# A nanobody against a clostridial DUF3343 protein

The target was a DUF3343 domain-containing protein from Clostridia, possibly a single domain of it: MNEMYIISFNSTHQAIKCDKLFGKNEMDYTVLPTPREITQSCGMSIAFAIEDIDNIKEIINQNQIEYKGIYKIYKQDGKKQVEEIN

The starting binder was a nanobody of 124 residues: QVQLVESGGGLVQPGGSLRLSCAASGFTFRLAVLGWFRQDPGKEREFVAALNTFTGSTAYADSVKGRFTISRDNAKNTLYLQMNNPKPEDTAVYYCARRAGGLISPDPEEYDYWGQGTQVTVSS

This is the structural model for those sequences.
Amino acid sequence: MNEMYIISFNSTHQAIKCDKLFGKNEMDYTVLPTPREITQSCGMSIAFAIEDIDNIKEIINQNQIEYKGIYKIYKQDGKKQVEEIN
Amino acid sequence: QVQLVESGGGLVQPGGSLRLSCAASGFTFRLAVLGWFRQDPGKEREFVAALNTFTGSTAYADSVKGRFTISRDNAKNTLYLQMNNPKPEDTAVYYCARRAGGLISPDPEEYDYWGQGTQVTVSS
Repeated sequence: MNEMYIISFNSTHQAIKCDKLFGKNEMDYTVLPTPREITQSCGMSIAFAIEDIDNIKEIINQNQIEYKGIYKIYKQDGKKQVEEIN
Repeated sequence: QVQLVESGGGLVQPGGSLRLSCAASGFTFRLAVLGWFRQDPGKEREFVAALNTFTGSTAYADSVKGRFTISRDNAKNTLYLQMNNPKPEDTAVYYCARRAGGLISPDPEEYDYWGQGTQVTVSS
């Protein structure tokens, strides 16, 4: 509830490719602009439920998707914190 | 199972207002793209508005911009359509629909779950 999990992409092409693949896999997810805490550049990310992390990694590996990283974003004492996860 | 249940339809005078609700269950509401569509009998469903429940981003059909407002309450798993200044051409059955995440889309074929609809009639 107070935390979110995202996968960020270096290109919109890769994000759109993942949108199609994740949609076919009955995952609960949505697309958002990459948070500024991760990059100052324009970009696209996918927010997902942590329970799907292993499925996401499998899809990415099987389809050779290029991505920037997978991140946990949460608030601690009213400030956003960003943690890269594997 | 995904369920979408619309309510709030009825008869409204031109220039009045009406608020539609869509109660949602069976999916993670805050990770979704949801939309409102409308349909006259024998016609294709027409896009009205859509919202990304995570970001709050919205899109509207040109015919309703400035008159209708889509919104949500993530705590109540409910999507809304506020219809201000309705016109007789807004008369239709209104449907709530869910896209399996992703980007907002005006294309009804991109939506995989649909409610049963609620009738809105604008008298003239």

The site spanned the target's strand residues Tyr29 to Leu32, Met4, Ala47 and Phe48, with adjoining loops and a helix. In the binder's CDR1, Thr28 hydrogen-bonded to target Asp28, and Leu31 lay against target Asp28, Tyr29 and Ala47 to Ala49. In CDR2, Phe54 covered target Met4, Thr30, Leu32 and Ala47, while the CDR3 backbone hydrogen-bonded to target Tyr29 and Thr30.

All structures and outcomes here are computer predictions, with binding judged by a model's score for the interface. Numbering runs sequentially along each chain, not by an antibody scheme, and every change is to the binder.

## Trial 1: Gly101 to Phe

Changing Gly101 to Phe in CDR3 greatly improved predicted binding. Glycine had only grazed the target, whereas the ring lay against its helix at Asp19, Lys20 and Gly23, probably filling unused space. The backbones of binder Leu31 and Gly102 also gained hydrogen bonds to target Tyr29. This became the running best.

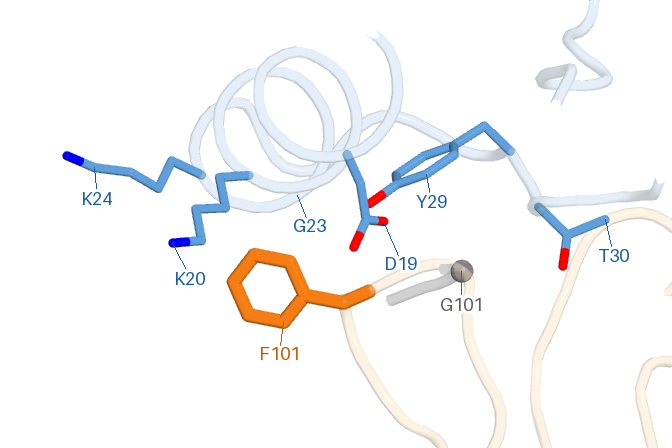
Gly101 to Phe near target Asp19, Lys20 and Gly23, with the old side chain gray, the new orange and target residues blue. Each close-up shows one of several predicted models, with close polar atoms joined by dashes; the text counts only contacts that most of the models share.

## Trial 2: Phe29 to Asn, Ala100 to Gly, Phe101 to Pro

This trio scored far below the running best. The model could not place the binder reliably. Losing the ring on the target helix may have mattered, but the changes were not separated.

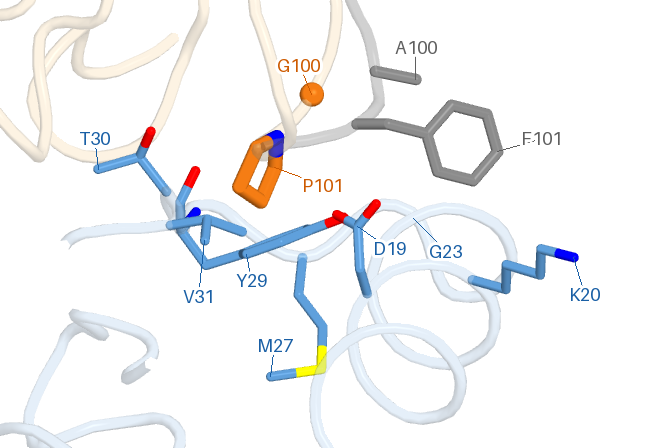
Phe101 to Pro and Ala100 to Gly, overlaid on the earlier pose near target Asp19, Gly23 and Tyr29.

## Trial 3: Ala100 to Gln

With Ala100 changed to Gln, predicted binding was essentially unchanged. Alanine had scarcely reached target Gly23 and Tyr29; glutamine rested on Gly23 and hydrogen-bonded to its backbone. The added contact brought no evident gain, so alanine stayed.

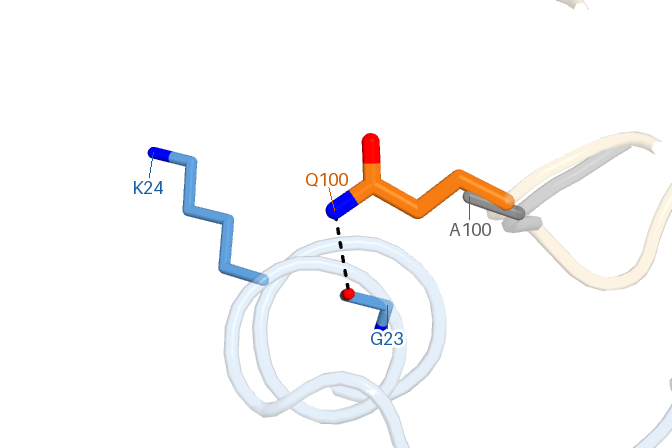
Ala100 to Gln beside target Gly23 and Lys24.

## Trial 4: Phe101 to Asn

Phe101 to Asn was superior by the score. The ring's packing gave way to hydrogen bonds with target Tyr29 and the backbone of Asp19, although binder Leu31 lost its backbone bond to Tyr29. A well-placed polar group apparently suited this partly charged surface better than a ring. Asn101 was carried forward.

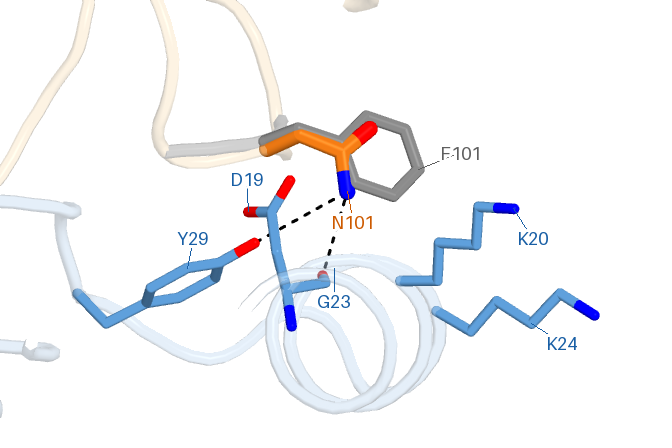
Phe101 to Asn near target Asp19 and Tyr29.

## Trial 5: Ala100 to Gln

Now beside Asn101, Ala100 to Gln was expected to hurt severely. Alanine's light contacts were replaced by no dependable pose at all. The same change had been neutral beside Phe101, so its effect appeared to depend on its neighbour.

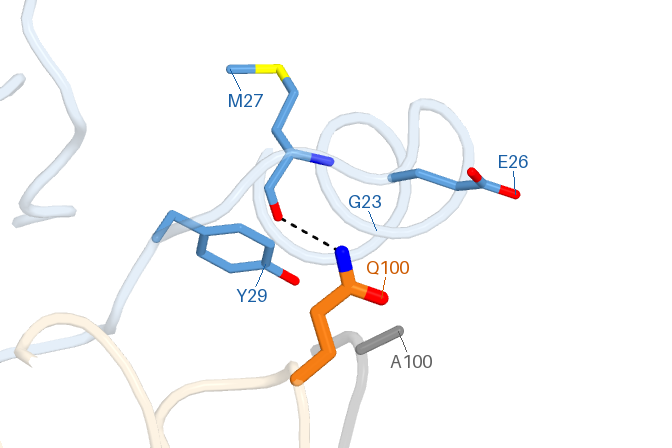
Ala100 to Gln near target Gly23, Glu26 and Met27.

## Trial 6: Thr28 to Lys, Asn52 to Ser, Ala100 to Tyr

Together, these changes sharply reduced predicted binding. Binder Lys28 kept the backbone hydrogen bond to target Asp28 but lost threonine's side-chain bond. Binder Ser52 still bonded to target Thr30, but no longer packed against it or reached the Val31 backbone. Tyr100 made only glancing contact. Either polar loss could have contributed.

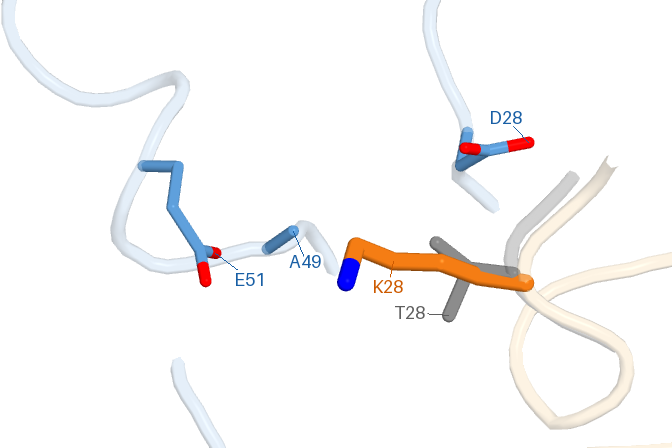
Thr28 to Lys near target Asp28 and Ala49.

## Trial 7: Leu31 to Phe

Leu31 to Phe scored below the running best. The ring kept leucine's partners and added target Thr30, and binder Tyr113 gained a hydrogen bond to target Glu26. However, binder Arg98 lost its salt bridge to target Asp28, Asn101 its bond to target Tyr29, and Asn52 its packing on target Thr30. The extra bulk probably unsettled these contacts.

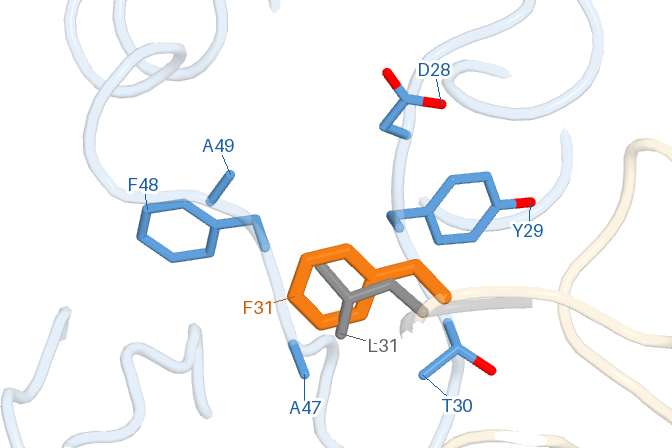
Leu31 to Phe among target Asp28, Tyr29, Thr30 and Ala47 to Ala49.

## Trial 8: Ala100 to Gln, Asn101 to Arg, Pro106 to Leu

This combination was expected to enhance affinity. Gln100 lay against target Gly23 and Glu26 and hydrogen-bonded to the Met27 backbone. Arg101 traded asparagine's hydrogen bonds for a salt bridge with target Asp19 and packing along Asp19 and Lys20. Position 106 had no lasting target contact before or after. No single change could be credited, and all three entered the running best.

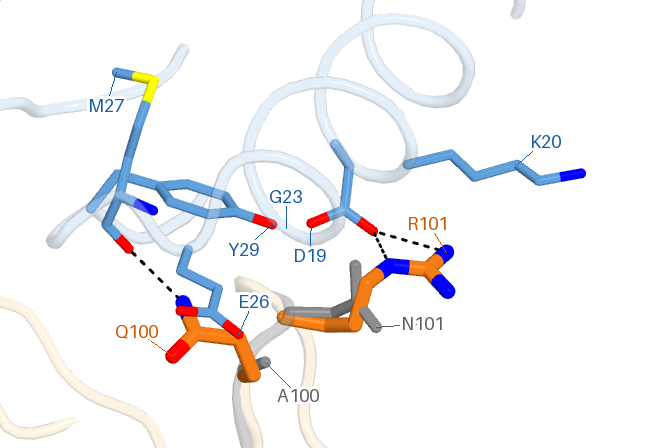
Asn101 to Arg and Ala100 to Gln near target Asp19, Lys20, Gly23, Glu26 and Met27.

## Trial 9: Arg101 to Thr

Predicted binding fell steeply with Arg101 changed to Thr. Threonine still touched target Asp19 but lost the salt bridge and the contact with Lys20, suggesting that arginine's charge and reach mattered here.

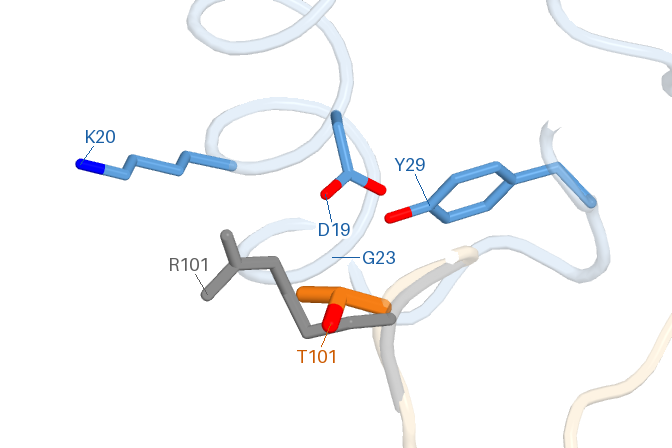
Arg101 to Thr near target Asp19 and Lys20.

## Trial 10: Thr28 to Asn, Leu31 to Met, Leu103 to Phe

The triple variant was far inferior by the score. Its position on the target was uncertain. All three original residues had made contacts, Thr28 with target Asp28, Leu31 around target Ala47 and Leu103 with target Val31, so the cause could not be assigned.

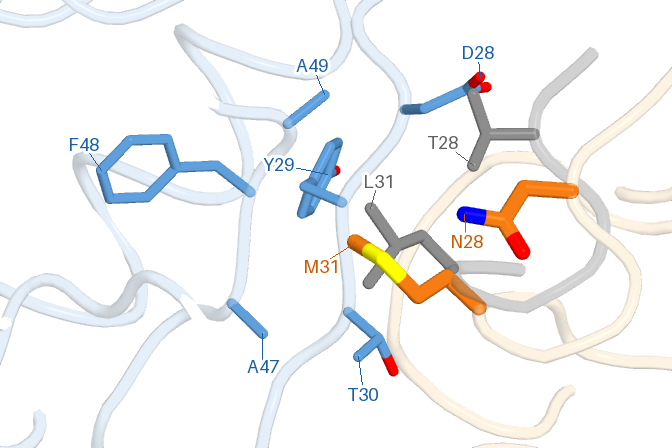
Leu31 to Met and Thr28 to Asn near target Asp28, Tyr29 and Ala47.

## Trial 11: Arg98 to Ser

Arg98 to Ser was expected to reduce affinity greatly. No reliable complex emerged. Short, neutral serine could not reproduce the salt bridge to target Asp28, which probably helped anchor CDR3.

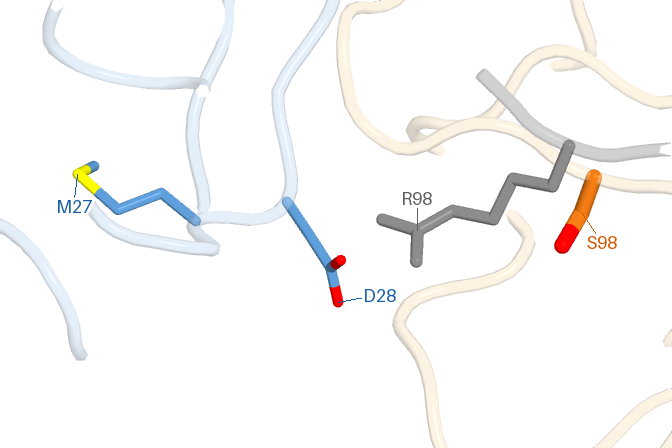
Arg98 to Ser near target Met27 and Asp28.

## Trial 12: Gln100 to Leu

Changing Gln100 to Leu gave a much lower score. The binding mode became uncertain. Leucine's side chain cannot hydrogen-bond to the target's Met27 backbone, and its branched hydrocarbon may have fitted poorly beside target Glu26.

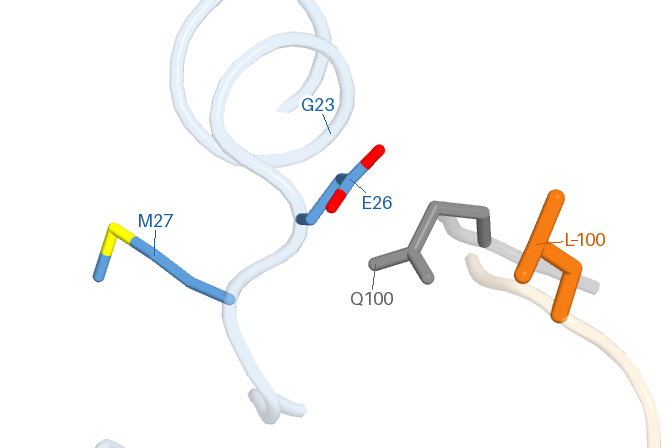
Gln100 to Leu near target Gly23, Glu26 and Met27.

## Trial 13: Arg30 to Leu

Arg30 to Leu was expected to hurt badly. The model settled on no trustworthy pose. Arginine had only rested against target Met1, a contact that hardly explains so large an effect.

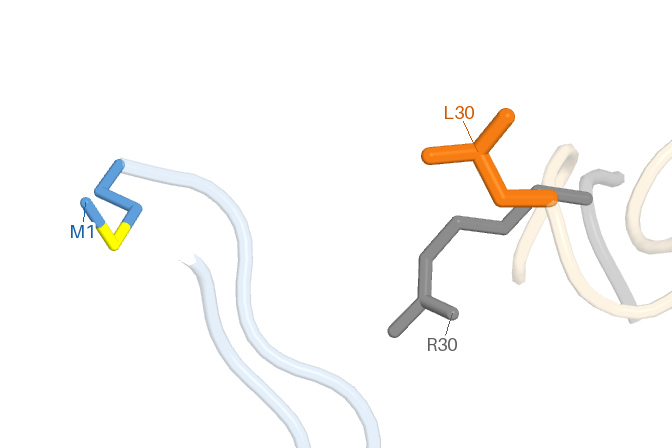
Arg30 to Leu beside target Met1.

## Trial 14: Gln100 to Glu

Predicted binding was much reduced by Gln100 to Glu. Glutamate still touched target Glu26 but lost the Gly23 contact and the Met27 backbone bond. Though similar in shape to glutamine, it lacks a side-chain hydrogen-bond donor, and its charge was probably repelled by Glu26.

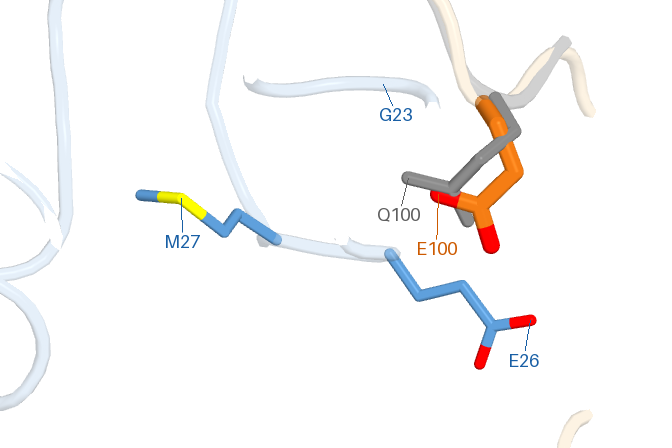
Gln100 to Glu near target Gly23, Glu26 and Met27.

## Trial 15: Ala32 to Trp

Ala32 to Trp scored far below the running best. Alanine had just brushed target Tyr29 and Thr30; tryptophan packed and hydrogen-bonded against target Asp28, and the pose shifted. Binder Arg101 gained contacts with target Met27 and Tyr29, but Arg98 lost its salt bridge, and Asn52 its packing on target Thr30 and bond to Val31. The large ring seemed to displace more than it contributed.

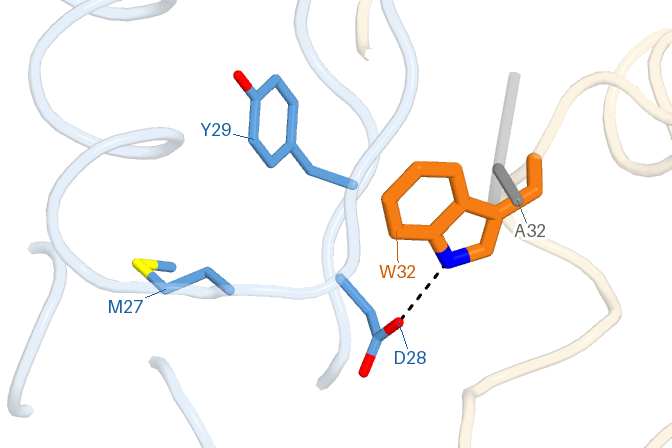
Ala32 to Trp near target Met27, Asp28 and Tyr29.

## Trial 16: Arg101 to Leu

With Arg101 changed to Leu, predicted affinity dropped markedly. The binder could not be placed with confidence. Leucine cannot pair with target Asp19, and although Phe had helped here earlier, hydrophobicity alone apparently could not replace arginine.

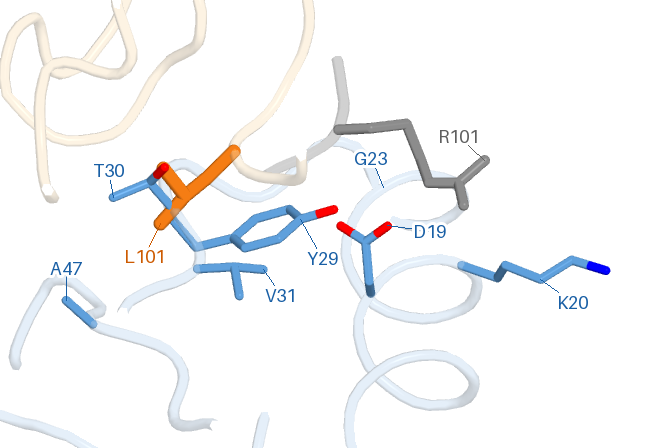
Arg101 to Leu, overlaid on the earlier pose near target Asp19, Lys20 and Tyr29.

## Trial 17: Leu103 to Gly

Leu103 to Gly was greatly inferior by the score. The packing on target Val31 vanished. Binder Asn52 also lost its packing on target Thr30 and bond to Val31, and Thr55 left target Leu32, suggesting that this leucine helped seat CDR2 as well.

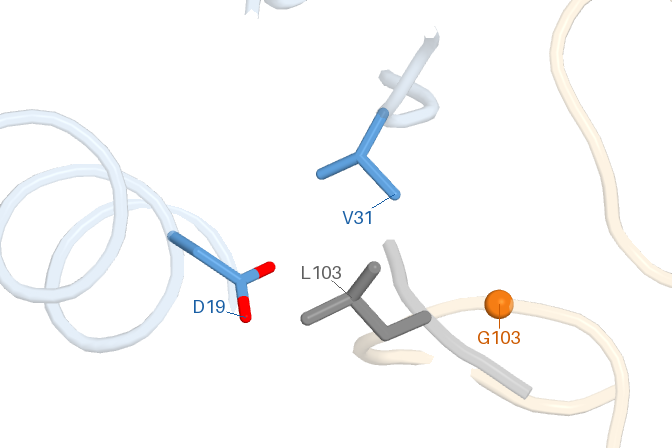
Leu103 to Gly near target Asp19 and Val31.

## Trial 18: Phe27 to Trp, Val33 to Gly, Phe54 to Leu

These three changes were expected to hurt considerably. They yielded no reliable pose. Binder Phe27 and Val33 had only skimmed the target, so losing Phe54's broad packing was a plausible cause, though altered loop structure could also have contributed.

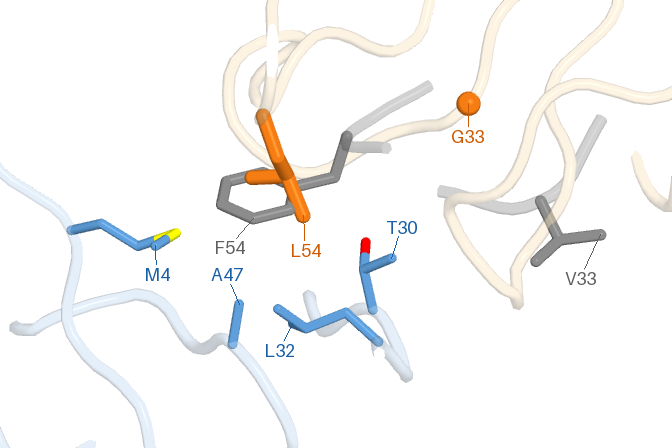
Phe54 to Leu and Val33 to Gly near target Met4, Thr30, Leu32 and Ala47.

## The final design

The best design came from trial 8, differing from the start by Ala100 to Gln, Gly101 to Arg and Pro106 to Leu. It scored far above the starting nanobody, with a confidently modelled interface.

Final sequence: QVQLVESGGGLVQPGGSLRLSCAASGFTFRLAVLGWFRQDPGKEREFVAALNTFTGSTAYADSVKGRFTISRDNAKNTLYLQMNNPKPEDTAVYYCARRQRGLISLDPEEYDYWGQGTQVTVSS

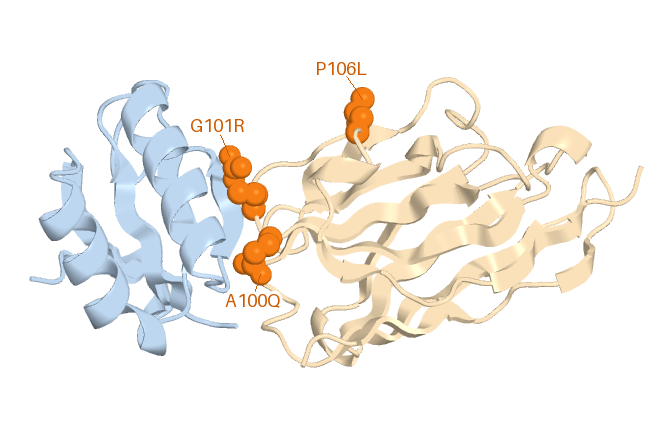
The final complex, with the target pale blue, the binder pale orange and the changed side chains as orange spheres.

## What this target wants from a binder

The predictions favored binder arginines at 98 and 101, paired with target Asp28 and Asp19. Beside Arg101, position 100 was best served by glutamine, a neutral donor reaching the target's Met27 backbone. Binder Leu31 suited the patch around target Ala47, and Leu103 covered target Val31. Arg30 was also preferred, for unclear reasons.

The modelled interface further rested on binder Phe54 over target Met4 and Leu32, and on hydrogen bonds from binder Thr28, Asn52 and the Gly102 backbone, although none of these was tested alone.

The predictions argued against large aromatic side chains at binder positions 31 and 32, glutamate or leucine at 100, threonine or leucine in place of Arg101, and trimming Arg98 or Leu103. They did not reward new contacts gained at the expense of the existing salt bridges and hydrogen bonds around target Asp28 and Thr30.